# Designing a minibinder against biotin carboxyl carrier protein

The target is the biotin carboxyl carrier protein subunit of acetyl-CoA carboxylase from Bacteroidota.

Target sequence: MEEKEKYKILVIDDVKYQTRLTKKFEKRKSYIPVDLNKLISFISGTVSKLSVSKGSKINKGEELLILEAMKMKNRILSPKTGKIKSINVEIGQRIAKNDVILEFEK

Starting binder: GREELLEALMGILEAFAADQDEEGRRKVRRIIRLARKAIKKGDVKSFIELEEEINKLSDSIEVEITENSITLTLYGKNQEFIVEMEPLDDSQ

Predicted starting complex, target first:
Amino acid sequence: MEEKEKYKILVIDDVKYQTRLTKKFEKRKSYIPVDLNKLISFISGTVSKLSVSKGSKINKGEELLILEAMKMKNRILSPKTGKIKSINVEIGQRIAKNDVILEFEK
Amino acid sequence: GREELLEALMGILEAFAADQDEEGRRKVRRIIRLARKAIKKGDVKSFIELEEEINKLSDSIEVEITENSITLTLYGKNQEFIVEMEPLDDSQ
């Protein structure tokens, strides 16, 4: 019982997040495939700094890159701990919302 | 300054709202109104209250407002998006 409750707590956090995706939301889901290992930019901007490369080990909250946009230096931080599989952008590149920035290894 | 940071925050939140359902869009609109109110007052207490109100209003949006930056965490359907915003030129 206690072990099942601990599992449910951890899964509840992940499931709680997913259950906010209602059936209506899923029907309106864009053409973007669900790929948890791809970092997709939520903003547009110009890449001014890359802080990682292929093979880099990164912890959640650590700097991946900087985008310049809206008169701001936008430090994009890693959403998870992992290792970088590939980098899809380069310094000086203008990226758009929903562009793939990089991929994590599983 | 803080006004530019809050304007940048509002811009990112508007982009986030486009991917949300009606409830999520309502929450973002309320956050934007609170941010504009804090800009108008311009005092530190208003920014602290803004941070607290945003974090209470939404499970999908977290903020940390400091003197020179705003850290924003967005919980989307695919992944978290974490961004720390600082003004150009003043942070270099």

All structures and binding outcomes here come from computation, not from measurement.

## Ala15 to Glu

What happens when Ala15, in the binder's first helix, becomes Glu?

Result: Predicted affinity is higher, and this variant becomes the parent sequence. Ala15 offers only a backbone-mediated hydrogen bond with target Lys97. Glu keeps it and, as the binder repositions, adds hydrogen bonds to the side chain and backbone of target Ser44. The carboxylate probably satisfies polar groups that a methyl cannot.

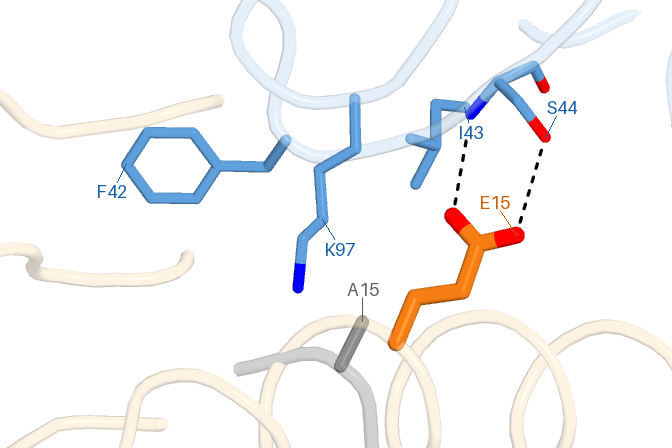
Ala15 to Glu near target Ser44 and Lys97, with the old side chain gray, the new one orange and target residues blue. Here and below, any dashes link polar atoms that lie close in one sampled model; some don't hold up in repeat predictions, and the text doesn't count them.

## Ile12 to Phe, Phe81 to Met, Glu86 to Leu

How does the binder fare with one mutation in its first helix and two in its third strand?

Result: The variant scores below the parent sequence. Phe12 keeps target Ile43 but loses Met70, while Met81 keeps target Ser41 and Phe42 but loses Ile43 and Ile76. Leu86 retains the backbone bond to target Lys73 and meets Arg75. Thinner hydrophobic packing may be responsible.

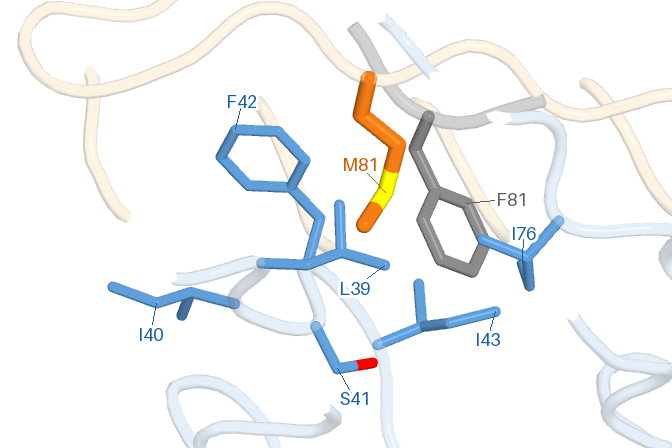
Phe81 to Met, with target Ser41, Phe42, Ile43 and Ile76.

## Phe81 to Met

What does this strand mutation do alone?

Result: The modelled interface deteriorates. Met reaches the same target residues as Phe: Ser41, Phe42, Ile43 and Ile76. Elsewhere, binder Ile12 loses target Met70 and binder Glu80 loses its salt bridge to target Lys60. A flexible thioether plausibly fills this site less snugly than a rigid ring.

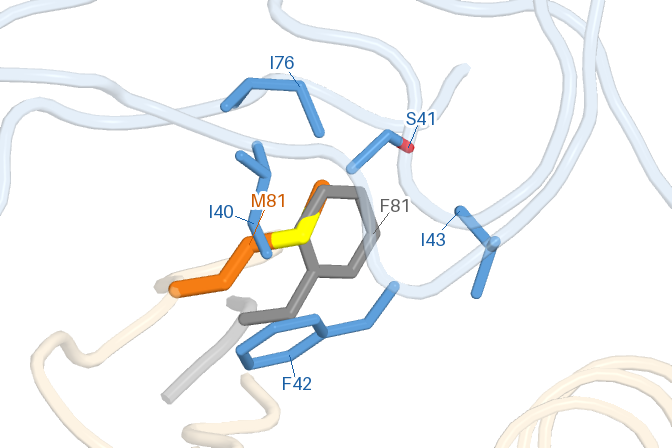
Phe81 to Met beside target Phe42, Ile43 and Ile76.

## Ala8 to Met, Glu84 to Met, Glu86 to Ile

What follows from larger or less polar residues at helix position 8 and strand positions 84 and 86?

Result: Predicted affinity is far lower. Met8 adds target Met70 to its Met72 contact, and the backbone bonds to target Arg75 and Lys73 survive, though the binder moves. Removing two acids near these basic residues may be costly, but no mutation is isolated.

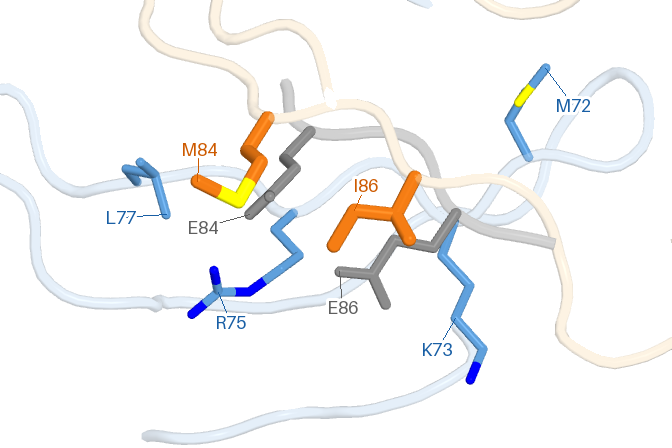
Glu84 to Met and Glu86 to Ile, with target Lys73 and Arg75.

## Glu86 to Gly

How does removing this strand side chain affect the design?

Result: It underperforms in silico. The backbone bond to target Lys73 remains, and binder Asp90 gains a salt bridge to that lysine, but the binder resettles and its Phe81 loses target Ile43. Glycine may loosen the strand, and it removes a charge complementary to the target.

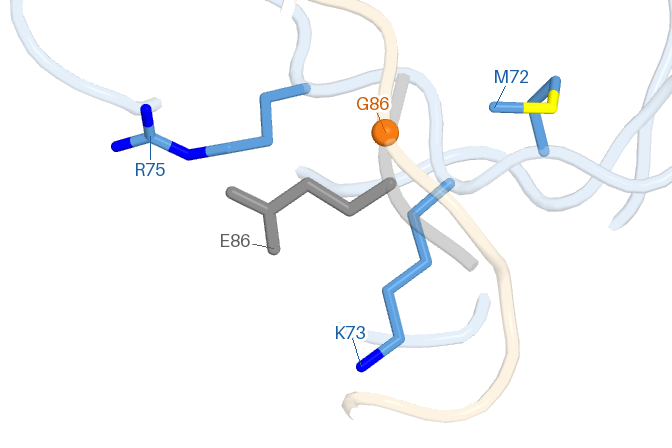
Glu86 to Gly near target Met72, Lys73 and Arg75.

## Glu4 to Leu, Glu80 to Ile, Ile82 to Ala

What if two binder acids become hydrophobic while strand residue 82 shrinks?

Result: The variant scores level with the parent sequence, which stays. Leu4 lies against target Lys71 and Met72, where Glu only grazes Met72. Ile80 trades the salt bridge to target Lys60 for contact with Ile32 and Leu36. Ala82 still pairs with the backbone of target Leu77. Gains and losses may cancel.

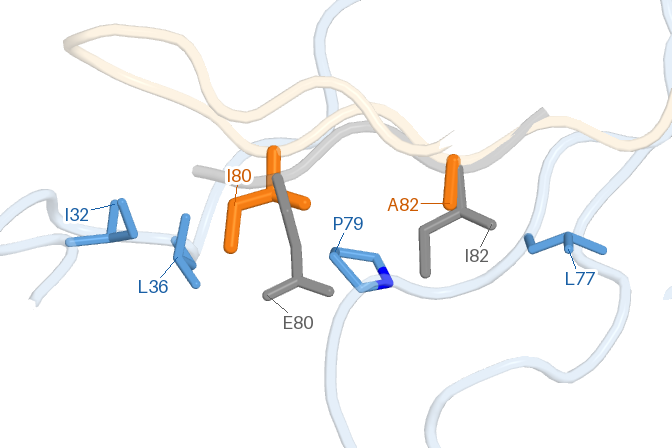
Ile82 to Ala and Glu80 to Ile, with target Ile32, Leu36, Leu77 and Pro79, and the old binder overlaid on the new pose.

## Ala18 to Ile, Asp19 to Gly, Asp59 to Glu

What comes of mutating two first-helix residues and a loop residue in the binder?

Result: Predicted affinity is essentially unchanged, and the mutations are dropped. None of the new residues engages the target consistently. The salt bridge from Asp19 to target Lys97 disappears, suggesting that it is dispensable here.

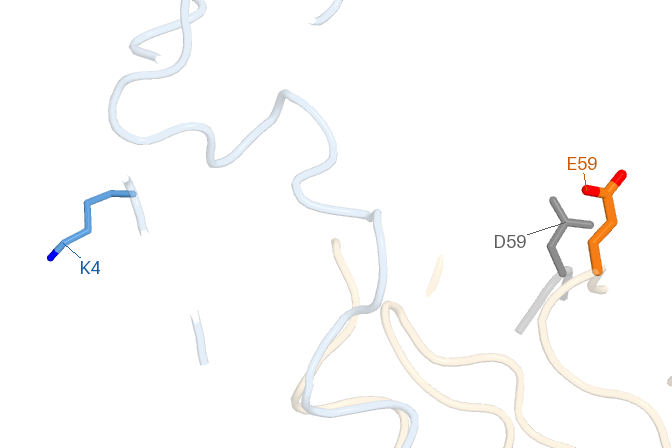
Asp59 to Glu, with target Lys4.

## Ala18 to Ile, Asp59 to His, Asn78 to Thr

How does Ile18 fare alongside these two binder loop mutations?

Result: The variant scores below the parent sequence. Ile18 and His59 make no lasting contact. Asn78 rests against target Leu36, whereas Thr only brushes it and Val34. The binder shifts, and its Phe81 loses target Ser41 and Ile43, which may explain the decline.

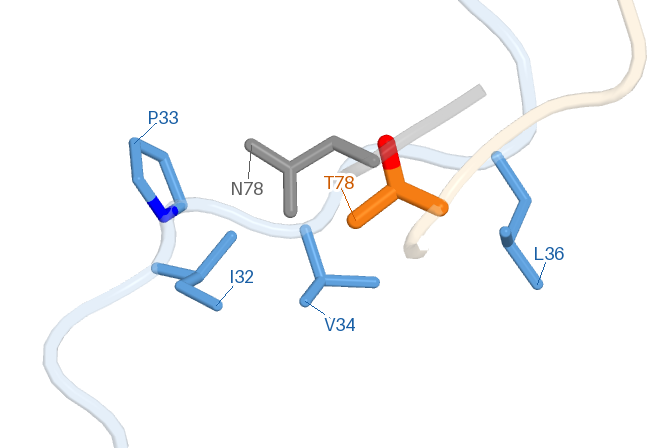
Asn78 to Thr near target Val34 and Leu36.

## Gly76 to Ser, Lys77 to Gly, Asp90 to Ser

What do two mutations at the end of the binder's second strand and one in its tail achieve?

Result: The modelled interface improves, and all three enter the parent sequence. Ser76 sits against target Phe42, which Gly hardly reaches. Gly77 gives up a faint contact with target Val34, and position 90 remains unengaged. Serine may support the aromatic ring while glycine eases the turn, but their contributions cannot be separated.

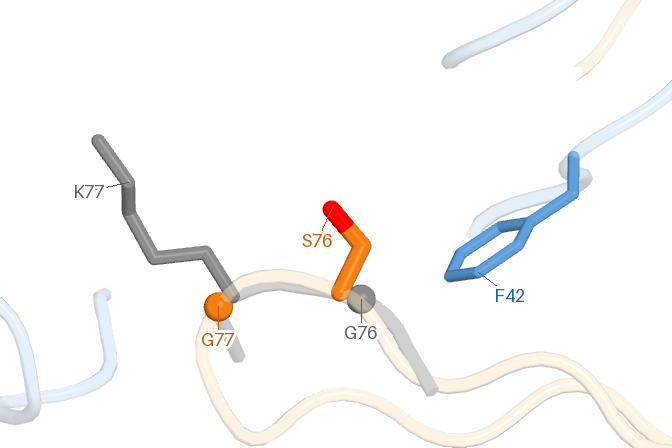
Gly76 to Ser and Lys77 to Gly beside target Phe42.

## Asn78 to Asp

What is the effect of a negative charge in this binder loop?

Result: Predicted affinity holds steady, so Asn stays. In the parent sequence it now only skims target Leu36. Asp lies near target Asp14, but any repulsion seems too weak to matter.

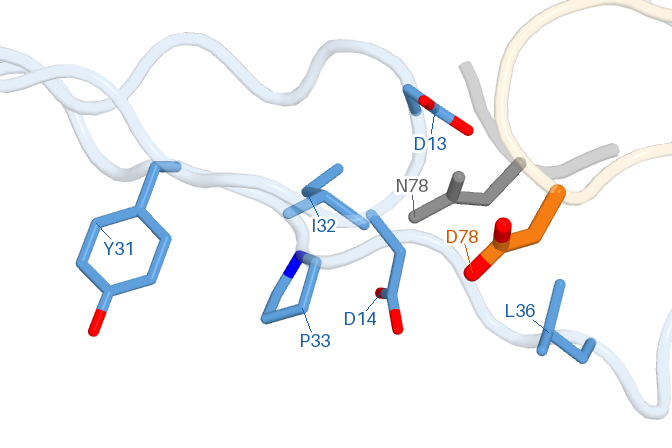
Asn78 to Asp, with target Asp13, Asp14 and Leu36.

## Ser91 to Pro

What does a rigid residue do in the binder's tail?

Result: The two sequences score alike, and Ser is kept. Neither residue holds a contact with the target, so stiffening this spot probably has little bearing on the interface.

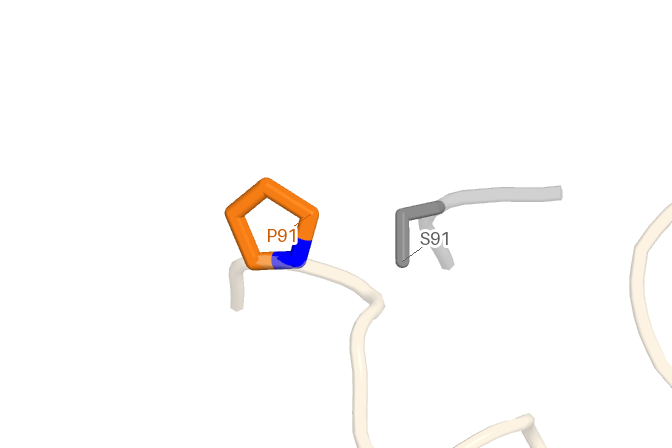
Ser91 to Pro, with the old binder overlaid on the new pose and no target residue near enough to show.

## Phe81 to Tyr

How does the design respond to a hydroxyl on this binder ring?

Result: Predicted affinity is lower. Tyr keeps target Phe42 and Ile76 but loses Ser41 and Ile43, and binder Glu15 loses its hydrogen bonds to target Ser44. The hydroxyl may be hard to accommodate in a largely nonpolar site suited to the shape of Phe.

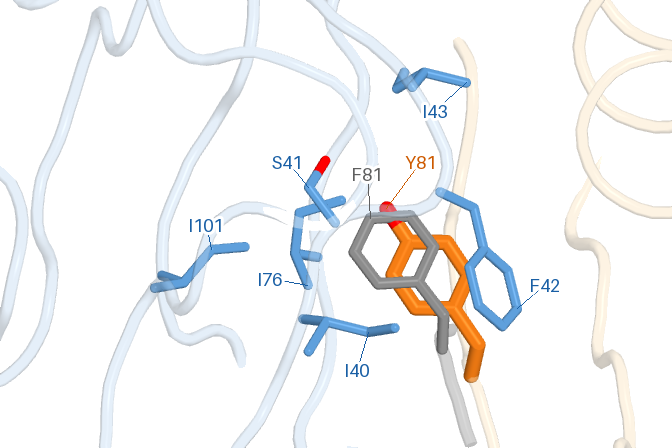
Phe81 to Tyr among target Ser41, Phe42, Ile43 and Ile76.

## Ile12 to Phe, Val83 to Ile, Ser91 to Pro

What happens when a helix residue and a strand residue both grow, together with the tail proline?

Result: The variant performs comparably in silico and is not adopted. Phe12 extends beyond target Ile43 to Ala69, Met70 and Asn74. Ile83 adds target Ile43 to Asn74 and Ile76, while Pro91 stays clear. The contacts do not explain why broader packing brings no gain.

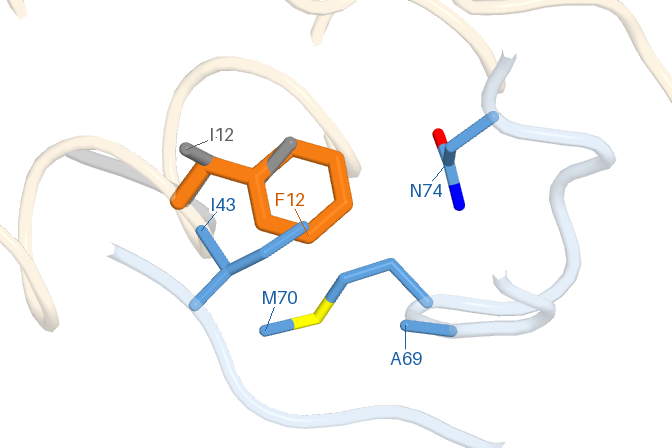
Ile12 to Phe near target Ile43, Ala69, Met70 and Asn74, with the old binder overlaid on the new pose.

## Ile12 to Phe, Phe81 to Leu, Ile82 to Thr

How does Phe12 fare with two smaller residues in the binder's third strand?

Result: The modelled interface deteriorates sharply. Phe12 gains target Met70 and Asn74, and Thr82 still pairs with target Leu77, but Leu81 retains only target Phe42. The binder moves, pulling its Phe16 and Ser76 off that ring. Losing Phe81 is a likely contributor, given the other substitutions there.

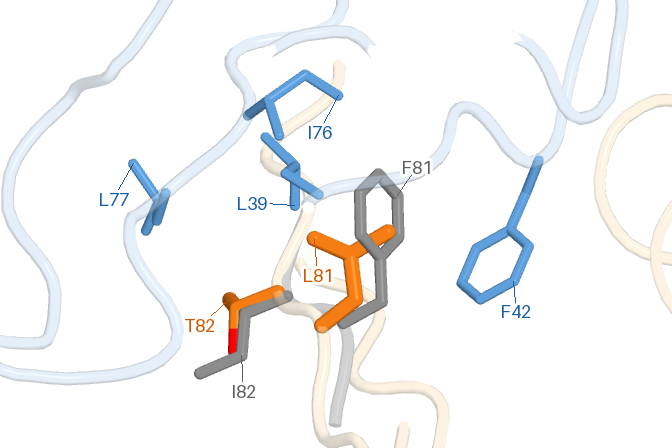
Phe81 to Leu and Ile82 to Thr, with target Phe42, Ile76 and Leu77, and the old binder overlaid on the new pose.

## Phe16 to Trp, Ser76 to Met, Leu88 to Ala

What results from enlarging binder residues 16 and 76 while trimming loop residue 88?

Result: The variant underperforms the parent sequence in silico. Trp16 and Met76 both still meet target Phe42. Ala88 keeps target Lys71 and Met72 but no longer reaches Glu68 or Lys73. Either lost coverage there or crowding around Phe42 could be the cause.

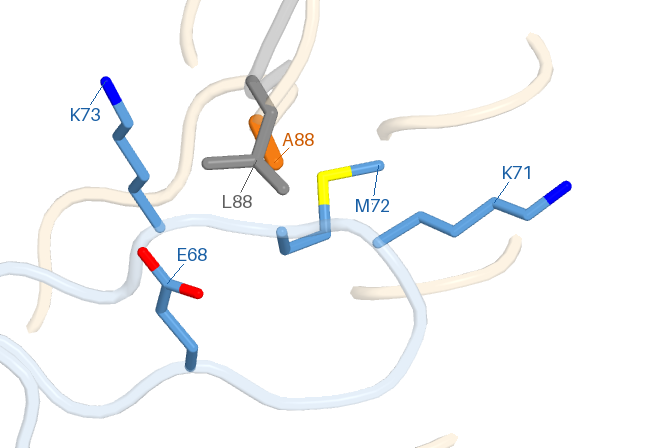
Leu88 to Ala, with target Glu68, Lys71, Met72 and Lys73.

## Ile12 to Phe

What does this helix mutation contribute alone?

Result: Predicted affinity stays about the same, and Ile remains. The ring adds target Ala69, Met70 and Asn74 to the Ile43 contact. This position appears to accept either hydrophobe, which points to the accompanying mutations in the earlier declines involving Phe12.

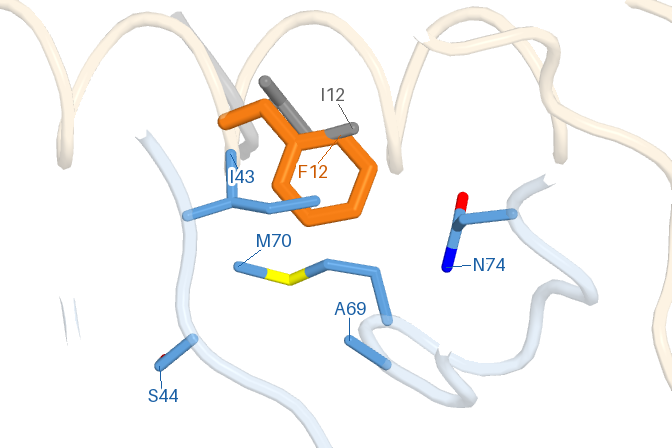
Ile12 to Phe beside target Ile43, Ala69, Met70 and Asn74.

## Gly77 to Trp, Glu80 to Phe, Ile82 to Tyr

What do three aromatic residues do in the binder's turn and third strand?

Result: The variant scores far below the parent sequence. It cannot be placed reliably on the target, so its contacts are unknown. Bulky rings might distort the turn or obstruct the edge where binder Glu80 meets target Lys60 and Pro79, and binder Ile82 pairs with target Leu77.

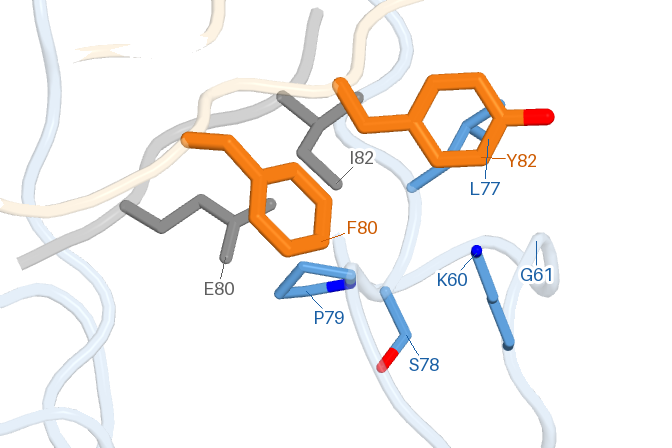
Ile82 to Tyr and Glu80 to Phe, with target Lys60, Leu77 and Pro79.

## Ala18 to Glu

What does another acid in the binder's first helix do?

Result: The modelled interface neither improves nor deteriorates appreciably, so Ala stays. Glu turns a glancing contact with target Lys97 into a salt bridge. Binder Glu15 and Asp19 already engage that lysine, perhaps making another partner redundant.

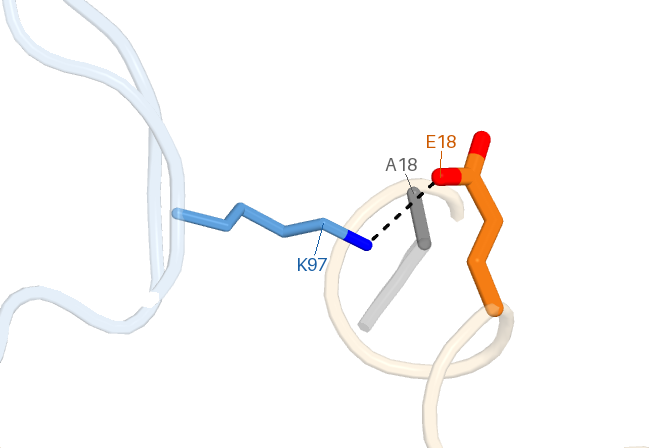
Ala18 to Glu beside target Lys97.

## What this target wants from a binder

The best design carries Ala15 to Glu, Gly76 to Ser, Lys77 to Gly and Asp90 to Ser. It scores above the starting binder, with a confidently predicted interface.

Final binder: GREELLEALMGILEEFAADQDEEGRRKVRRIIRLARKAIKKGDVKSFIELEEEINKLSDSIEVEITENSITLTLYSGNQEFIVEMEPLDSSQ

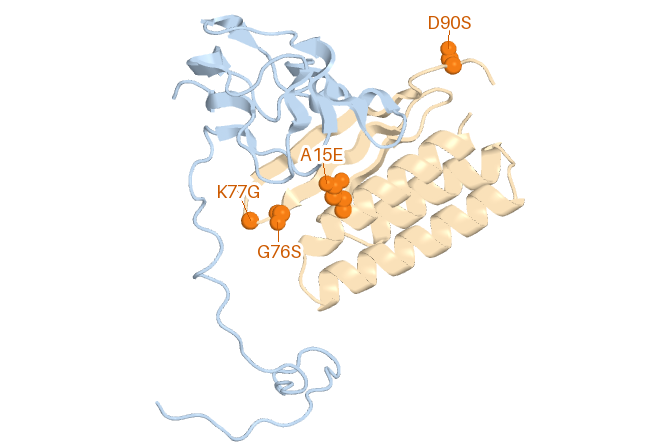
The final complex, with the target pale blue, the binder pale orange and the side chains changed from the start as orange spheres.

The predictions favor a strand whose backbone at binder positions 82, 84 and 86 pairs with target Leu77, Arg75 and Lys73. Acids at 84 and 86 complement those basic residues, and Glu84 forms a salt bridge with Arg75. The clearest side-chain preference is Phe81, set against target Ser41, Phe42, Ile43 and Ile76: Met and Tyr each score lower, as does the combination containing Leu.

Binder Glu15 supplies favored hydrogen bonds to target Ser44. Binder Phe16, Leu74 and Ser76 surround target Phe42, with Ser76 favored in combination with Gly77 and Ser90. Position 12 takes Ile or Phe against target Ile43, while binder Leu5, Ala8, Pro87 and Leu88 provide nonpolar cover for target Met72.

The models argue against replacing Phe81, putting Gly at 86, combining hydrophobic substitutions at 8, 84 and 86, or placing aromatics together at 77, 80 and 82. Extra bulk at 12 and another salt bridge to target Lys97 add contacts without a predicted gain in affinity.